Our target is a DUF7793 domain-containing protein from the Parcubacteria group, or possibly one domain of it. The site is a largely helical surface bordered by loops.

Here is the target: MNDFKQKKSKNKVWMEENIVYYILSTEVDEQEAILLNDIGGSYINSGQASYVLIGLQKQSSKFSSSARKIWVRFLQNENIKRVAMFGGNVVVRTLASFVIAATGKKNIKFFSEKDKALEWLLGK

And here is our starting binder, a 123-residue nanobody: QVQLVESGGGLVQAGGSLRLSCTASGRVSDVFEVAWFRQAPGKERDRVSAIILSADLTWYHDSVKGRFTISRDNAKNTVYLQMNSLKPEDTAVYYCAARLRGSGFVGPDYDYWGQGTQVTVSS

Modelled complex:
């Protein structure tokens, strides 16, 4: 019998008001990227949210080439008005900058701290 | 491939109830989201409700909130739309649609569609 499957993730995605939040604290492979962004994309594509905030933890993590491609595709979603990212160490931030550049979008910005990311995301 | 078959449509008087079923077959483990759409003659196809299967997250169009309930039976690979307190403006062909894991986060398109089932609400 084929059943609908579920996969539990240590990383987090949720929505509050009109913002989709991500907390990426562990390694993100292709399957993890698909799971997280299917959920976040559902909030965006339904019109429940228009903004995305991505928190990157300090832990060393490796994004496979396929995982980075999934994130690029999600961030290119035309229903997203703004994306803000924050946190991470030098290695993680460098990888994030490559992903942002690959999107070709100008509505995506990186910040060192959450408060500044939120200010920009909400137009303050 | 995924095939979707709707059933449960029909004629009902205003104030009545119907339950639509969307049964999925094929590679159903790949389905991430099922949505119900409706289209009245001369109107655009509108999204009525949706369920994200991995998280049991549901969505309802404002025009049906409190009257319609989406649910699922995983053992039967079936998604239901319970429609209560029906109004003549609910008259439409109702379609179910499925998004596969990994295909829906880039835009609003659905990968597979059912044939539709007619719902007619008489006053």
């Amino acid at each position: 019998m084929n059943d609908f499957k579920q996969k539990k993730s240590k990383n987090k995605v949720w929505m509050e008001e009109n913002i989709v939040y991500y907390i990426l604290s562990t390694e993100v492979d292709e399957q993890e990227a698909i799971l997280l962004n299917d959920i976040g994309g559902s909030y965006i594509n339904s019109g429940q949210a228009s903004y995305v905030l991505i928190g990157l933890q300090k832990q060393s993590s490796k994004f496979s080439s396929s995982a980075r491609k999934i994130w690029v595709r999600f961030l290119q979603n035309e229903n997203i008005k703004r994306v803000a990212m924050f946190g991470g160490n030098v290695v993680v931030r460098t990888l994030a900058s490559f992903v942002i550049a690959a999107t070709g979008k100008k509505n995506i910005k990186f910040f060192s701290e959450k408060d500044k990311a939120l200010e920009w995301l909400l137009g303050k | 491939q995924v095939q979707l078959v709707e059933s449960g449509g029909g004629l009902v008087q205003a104030g009545g109830s119907l339950r639509l079923s969307c049964t999925a077959s094929g590679r159903v483990s790949d389905v991430f989201e099922v949505a119900w759409f409706r289209q009245a003659p001369g109107k655009e196809r509108d999204r009525v409700s949706a369920i994200i299967l991995s998280a049991d997250l549901t969505w309802y169009h404002d025009s049906v909130k409190g009257r319609f309930t989406i649910s699922r039976d995983n053992a039967k690979n079936t998604v239901y739309l319970q429609m209560n307190s029906l109004k003549p403006e609910d008259t439409a062909v109702y379609y179910c649609a499925a998004r596969l894991r990994g295909s829906g986060f880039v835009g609003p398109d659905y990968d597979y569609w059912g044939q539709g089932t007619q719902v007619t609400v008489s006053s």

Every structure and binding effect here is a computed prediction, so please don't take any as an experimental result. Numbering runs sequentially along each chain, without an antibody scheme.

At the start, the binder's CDR3 loop lays Phe105 against target Asn37, Asp38, Ile70, Arg73 and Phe74, while Glu33 in CDR1 hydrogen-bonds to target Ser42. Each mutant is built on, and compared with, the best design so far, which we call the baseline.

With Gly102 to Asp and Phe105 to Tyr, both in CDR3, the predicted association with the target seems to deteriorate. In the baseline, the backbones of these residues hydrogen-bond to target Asp38 and Asn77, respectively. The mutant cannot be placed reliably. An acid beside Asp38 may be repelled, or the added hydroxyl may fit poorly. We keep neither swap.

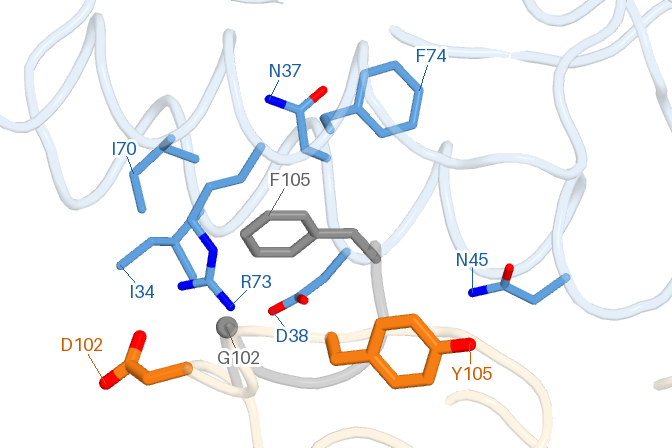
Phe105 to Tyr and Gly102 to Asp are overlaid on the earlier pose near target Asp38 and Phe74, with old side chains gray, new ones orange and target residues blue. These views use one predicted model apiece and draw its polar contacts as dashes; only those that persist from model to model count as bonds in the text.

Introduce Ser54 to Ala in CDR2, and what you get is no real shift in predicted binding. Serine only grazes target Leu35 and alanine makes no lasting contact, so there seems little to lose. The baseline stays.

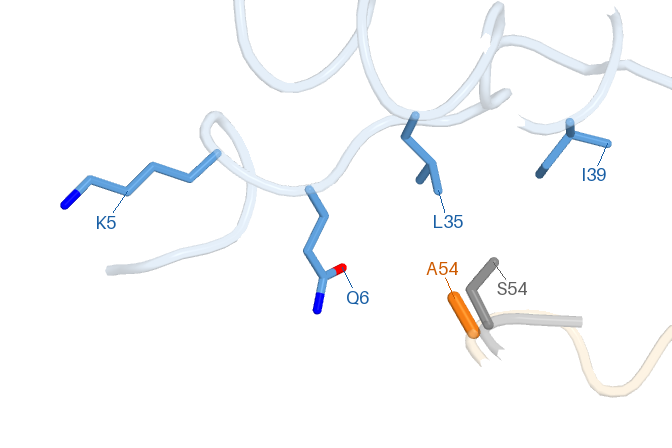
Ser54 to Ala is shown with target Lys5, Gln6, Leu35 and Ile39.

We check Ile52 to Leu with Ala55 to Val computationally, and it looks like a binder upgrade. In CDR2, position 52 goes from brushing target Ser42 to resting against it, and Val55 reaches target Phe4, where alanine had no stable partner. Better nonpolar packing is a plausible reason, though we cannot split the credit. Both swaps go forward.

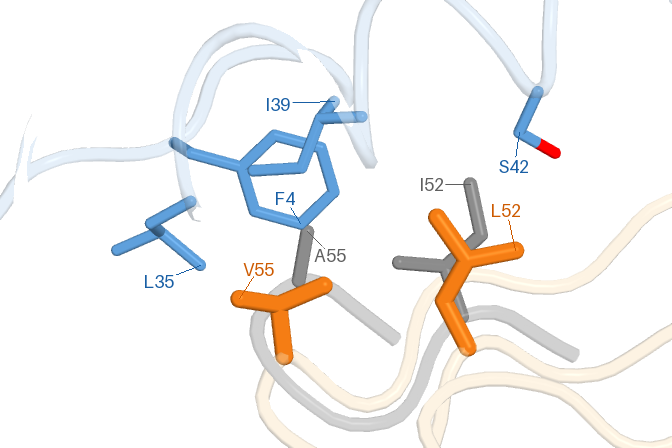
Ile52 to Leu and Ala55 to Val appear with target Phe4, Ile39 and Ser42.

Against the target, Leu57 to Ser in CDR2 makes for a better predicted binder. Leucine lay against target Phe4 and Tyr43; the smaller serine hydrogen-bonds to Tyr43 instead. The binder also repositions, bringing its Ala24 and Val28 onto Phe4, and Val28 onto target Asp3, so the benefit may extend beyond the new bond. This becomes our baseline.

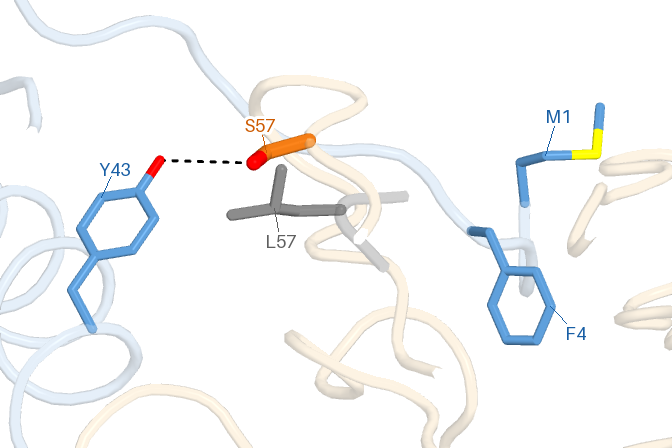
Leu57 to Ser is shown with target Met1, Phe4 and Tyr43.

With Ser54 to Ala in CDR2, plus Leu100 to Arg, Arg101 to Ser and Gly107 to Ser in CDR3, the modelled association seems to improve. The contacts don't explain why. Position 54 now leans on target Gln6 with either side chain, and position 100 has no regular partner before or after. Position 101 gives up a hydrogen bond to target Gln31, and 107 a backbone bond to target Asn45. We carry all four forward.

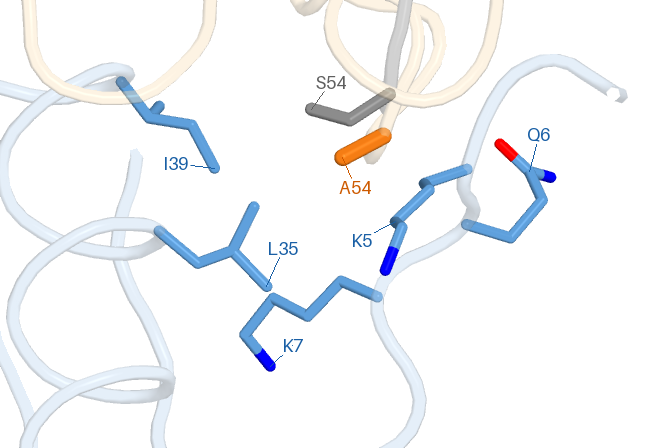
Ser54 to Ala appears with target Lys5, Gln6 and Lys7.

Introduce Gly26 to Ser, Leu52 to Arg, Ala54 to Pro and Ser57 to Lys, and you get a steep decline in predicted binding. The binder moves, and in CDR1, position 26 loses its backbone bond to target Asn2. In CDR2, Arg52 keeps target Ile39 but leaves Ser42 and Tyr43, while Pro54 lets go of target Gln6. Lys57 trades the Tyr43 hydrogen bond for a salt bridge to target Asp3, apparently too little compensation. We discard this mutant.

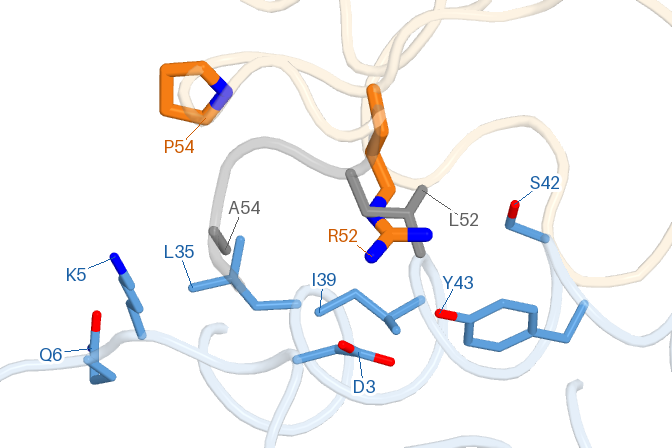
Leu52 to Arg and Ala54 to Pro are shown with target Gln6, Ile39, Ser42 and Tyr43.

We model Glu33 to Leu, Ala54 to Gly, Ser103 to Asp and Phe105 to Leu, and it looks like a major downgrade. No dependable pose emerges, so we can only reason from the baseline. Leu33 cannot make glutamate's hydrogen bond to target Ser42, Gly54 has no side chain for target Gln6, Asp103 puts like charge near target Asp38, and Leu105 lacks the well-packed ring. Any of these could matter, and none is kept.

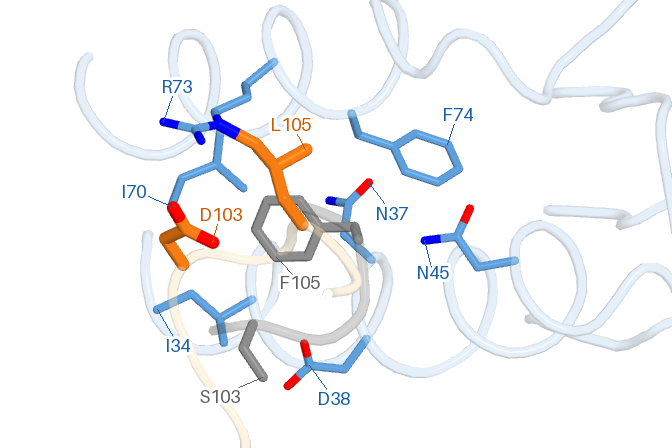
Phe105 to Leu and Ser103 to Asp appear with target Asp38, Ile70, Arg73 and Phe74.

Asp56 to Ser in CDR2 makes for an essentially unchanged binder in the prediction. Aspartate only skims target Gln6, and serine settles on nothing, which suggests a peripheral position. We stay with aspartate.

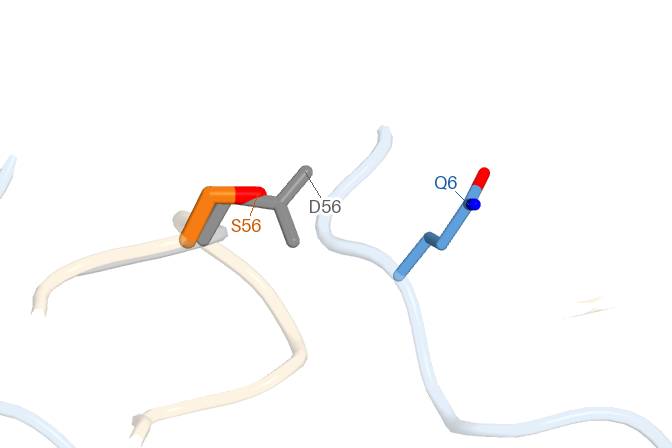
Asp56 to Ser is shown with target Gln6.

With Gly26 to Leu and Arg27 to Lys in CDR1, the computed association seems to deteriorate. Gly26 had a backbone bond to target Asn2, which Arg27 touched lightly; neither replacement holds a contact. Binder Val28 and Asn77 lose their bonds to Asn2 too, although new bonds form elsewhere. Glycine may permit a backbone shape that serine and leucine disfavor, but neither was tried alone. The baseline stands.

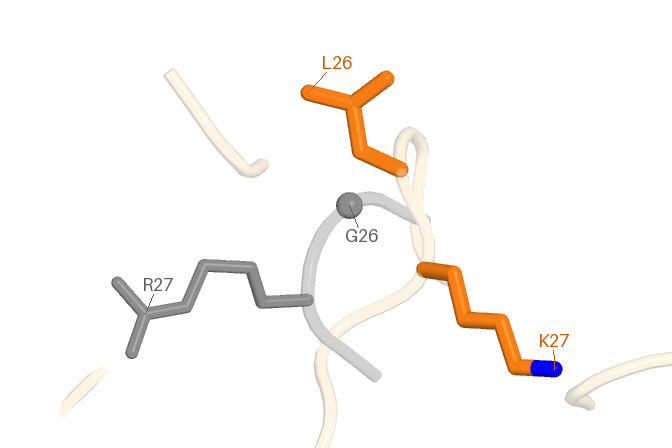
Gly26 to Leu and Arg27 to Lys are shown with the old binder overlaid on the new pose and no target residue near enough to draw.

Introduce Val31 to Ile in CDR1 with Asp56 to Ser, and you get no appreciable shift in predicted binding. Position 31 comes away from target Phe4, and 56 again loses its faint touch on target Gln6. Perhaps other binder residues cover Phe4 well enough. Neither swap is adopted.

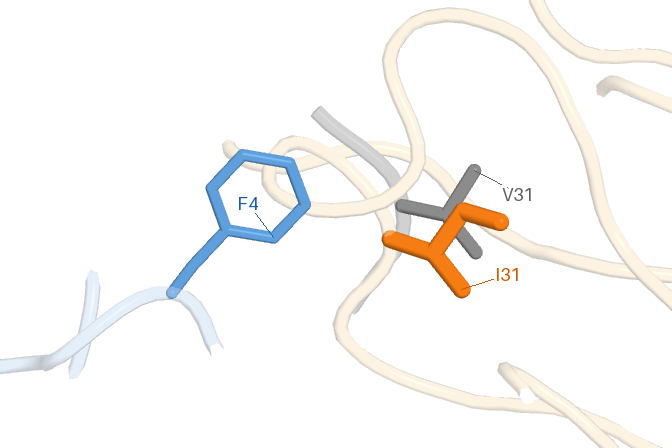
Val31 to Ile appears with target Phe4.

We check Val34 to Ile in CDR1 and Ser103 to Thr in CDR3, and the prediction looks like an upgrade. The binder's Ile34, one carbon larger, reaches target Phe4 where valine had no consistent contact. Position 103 turns a glancing contact with target Asp38 into a backbone hydrogen bond, and binder Arg99 gains a bond to target Ser42. These modest additions may tighten the fit, and both join the baseline.

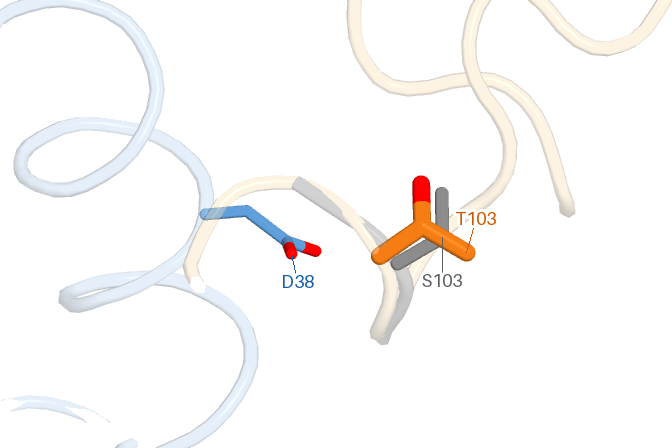
Ser103 to Thr is shown with target Asp38.

Against the target, combining Leu52 to Ala, Ala54 to Ser, Val55 to Tyr and Ser107 to Gly makes for a far worse predicted binder. Tyr55 spreads over target Val13, Leu35, Leu36 and Ile39 and hydrogen-bonds to Glu32. But Ala52 no longer reaches target Ser42 and Tyr43, and position 54 loses its backbone pairing with target Lys7. Position 107 still just brushes target Asn45. The bulky ring may win its contacts at its neighbors' expense. We keep the baseline.

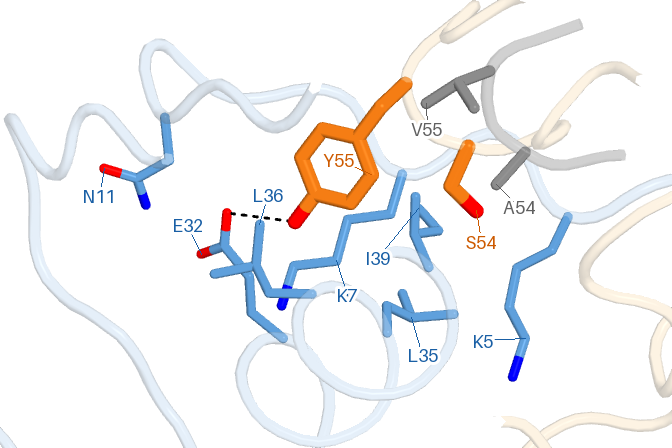
Val55 to Tyr and Ala54 to Ser appear with target Lys7, Glu32, Leu35 and Ile39.

With Ser101 to Tyr and Gly104 to Asn, the predicted association seems to deteriorate sharply. Locally, that is hard to explain. Where serine grazed target Ile34 and Asp38, tyrosine lies against target Lys7, Ile34 and Leu35 and bonds to the Gln31 backbone. Asn104 retains the backbone bonds to target Asp38 and Asn45 and adds a bond to Ser42. However, binder Arg99 loses Ser42 and Phe105 loses Asp38, which might reflect crowding. This mutant is set aside.

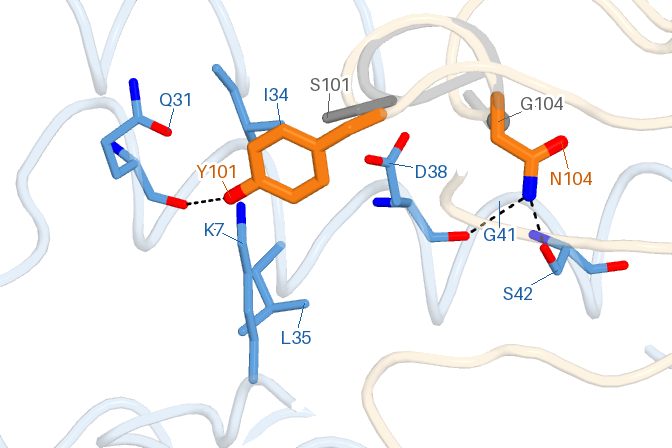
Gly104 to Asn and Ser101 to Tyr are shown with target Gln31, Ile34, Leu35, Asp38 and Ser42.

Introduce Gly104 to Ser and Phe105 to Lys, and what you get is a large decline in predicted binding. Position 104 loses its backbone bonds to target Asp38 and Asn45, and Lys105 holds none of the ring's contacts. A flexible, charged chain probably suits the patch around target Ile70, Arg73 and Phe74 poorly, though losing glycine could also contribute. Neither swap survives.

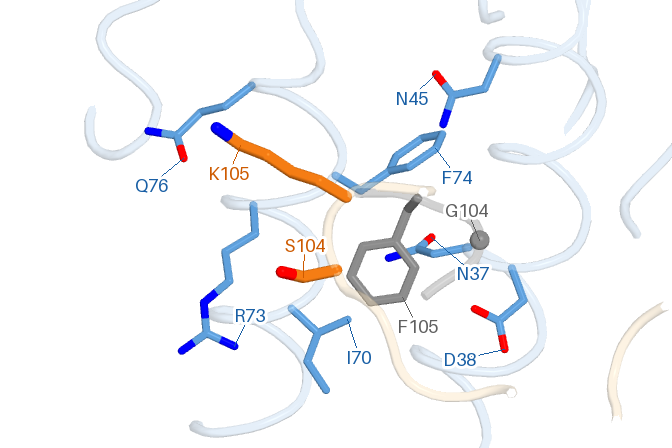
Phe105 to Lys and Gly104 to Ser appear with target Asp38, Asn45, Ile70, Arg73 and Phe74.

We model Phe32 to Tyr in CDR1 with Ser101 to Tyr, and it looks like a binder upgrade. Tyr32 stays on target Asp38 and adds Lys5. Tyr101 replaces serine's light contacts by packing against target Lys5, Ile34 and Leu35 and bonding to the Gln31 backbone. Binder Val31 and Ala54 also gain backbone pairing with Lys5. Since Tyr101 is accommodated here, suspicion for the earlier drop falls on Asn104, or on that combination. We keep both tyrosines.

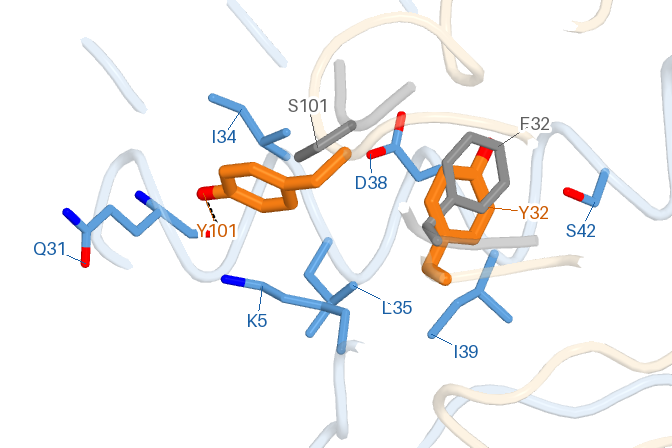
Ser101 to Tyr and Phe32 to Tyr are shown with target Lys5, Gln31, Ile34, Leu35 and Asp38.

That mutant is our best overall, predicted to bind far better than the start. It carries Tyr32, Ile34, Leu52, Ala54, Val55, Ser57, Arg100, Tyr101, Thr103 and Ser107.

Here is its sequence: QVQLVESGGGLVQAGGSLRLSCTASGRVSDVYEIAWFRQAPGKERDRVSAILLAVDSTWYHDSVKGRFTISRDNAKNTVYLQMNSLKPEDTAVYYCAARRYGTGFVSPDYDYWGQGTQVTVSS

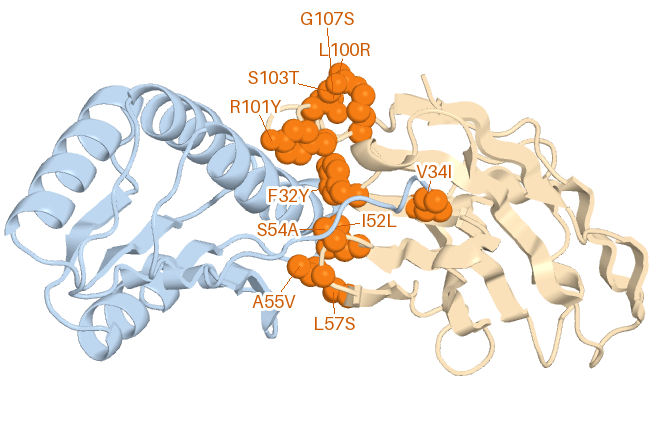
The whole final complex shows the target in pale blue and the binder in pale orange, with side chains that differ from the start as orange spheres.

So what does this target want? On its helices, the predictions favor aromatic rings from CDR3: Phe105 against target Ile70, Arg73 and Phe74, and Tyr101 against target Ile34 and Leu35. Between them, they favor glycines at 102 and 104, whose backbones bond to target Asp38 and, for 104, Asn45. Around target Ser42 and Tyr43, they favor leucine at binder position 52, with hydrogen bonds from Glu33 and a small Ser57.

Along the target's N-terminal loop, the favored binder surrounds Phe4 with nonpolar side chains at 24, 28, 31, 34 and 53, and sets Tyr32 against Lys5. It pairs backbone with backbone through Ser29, Val31 and Ala54, with a compact Val55 alongside.

The predictions argue against replacing binder Phe105 or the glycines at 26, 102 and 104, adding acids near target Asp38, and putting positive charge at 52 and 57 or a large ring at 55. Those warnings all come from combined swaps, so no single one is established. And they favor new contacts that fit with the rest of the interface, because a side chain can touch more of the target while the design as a whole fares worse.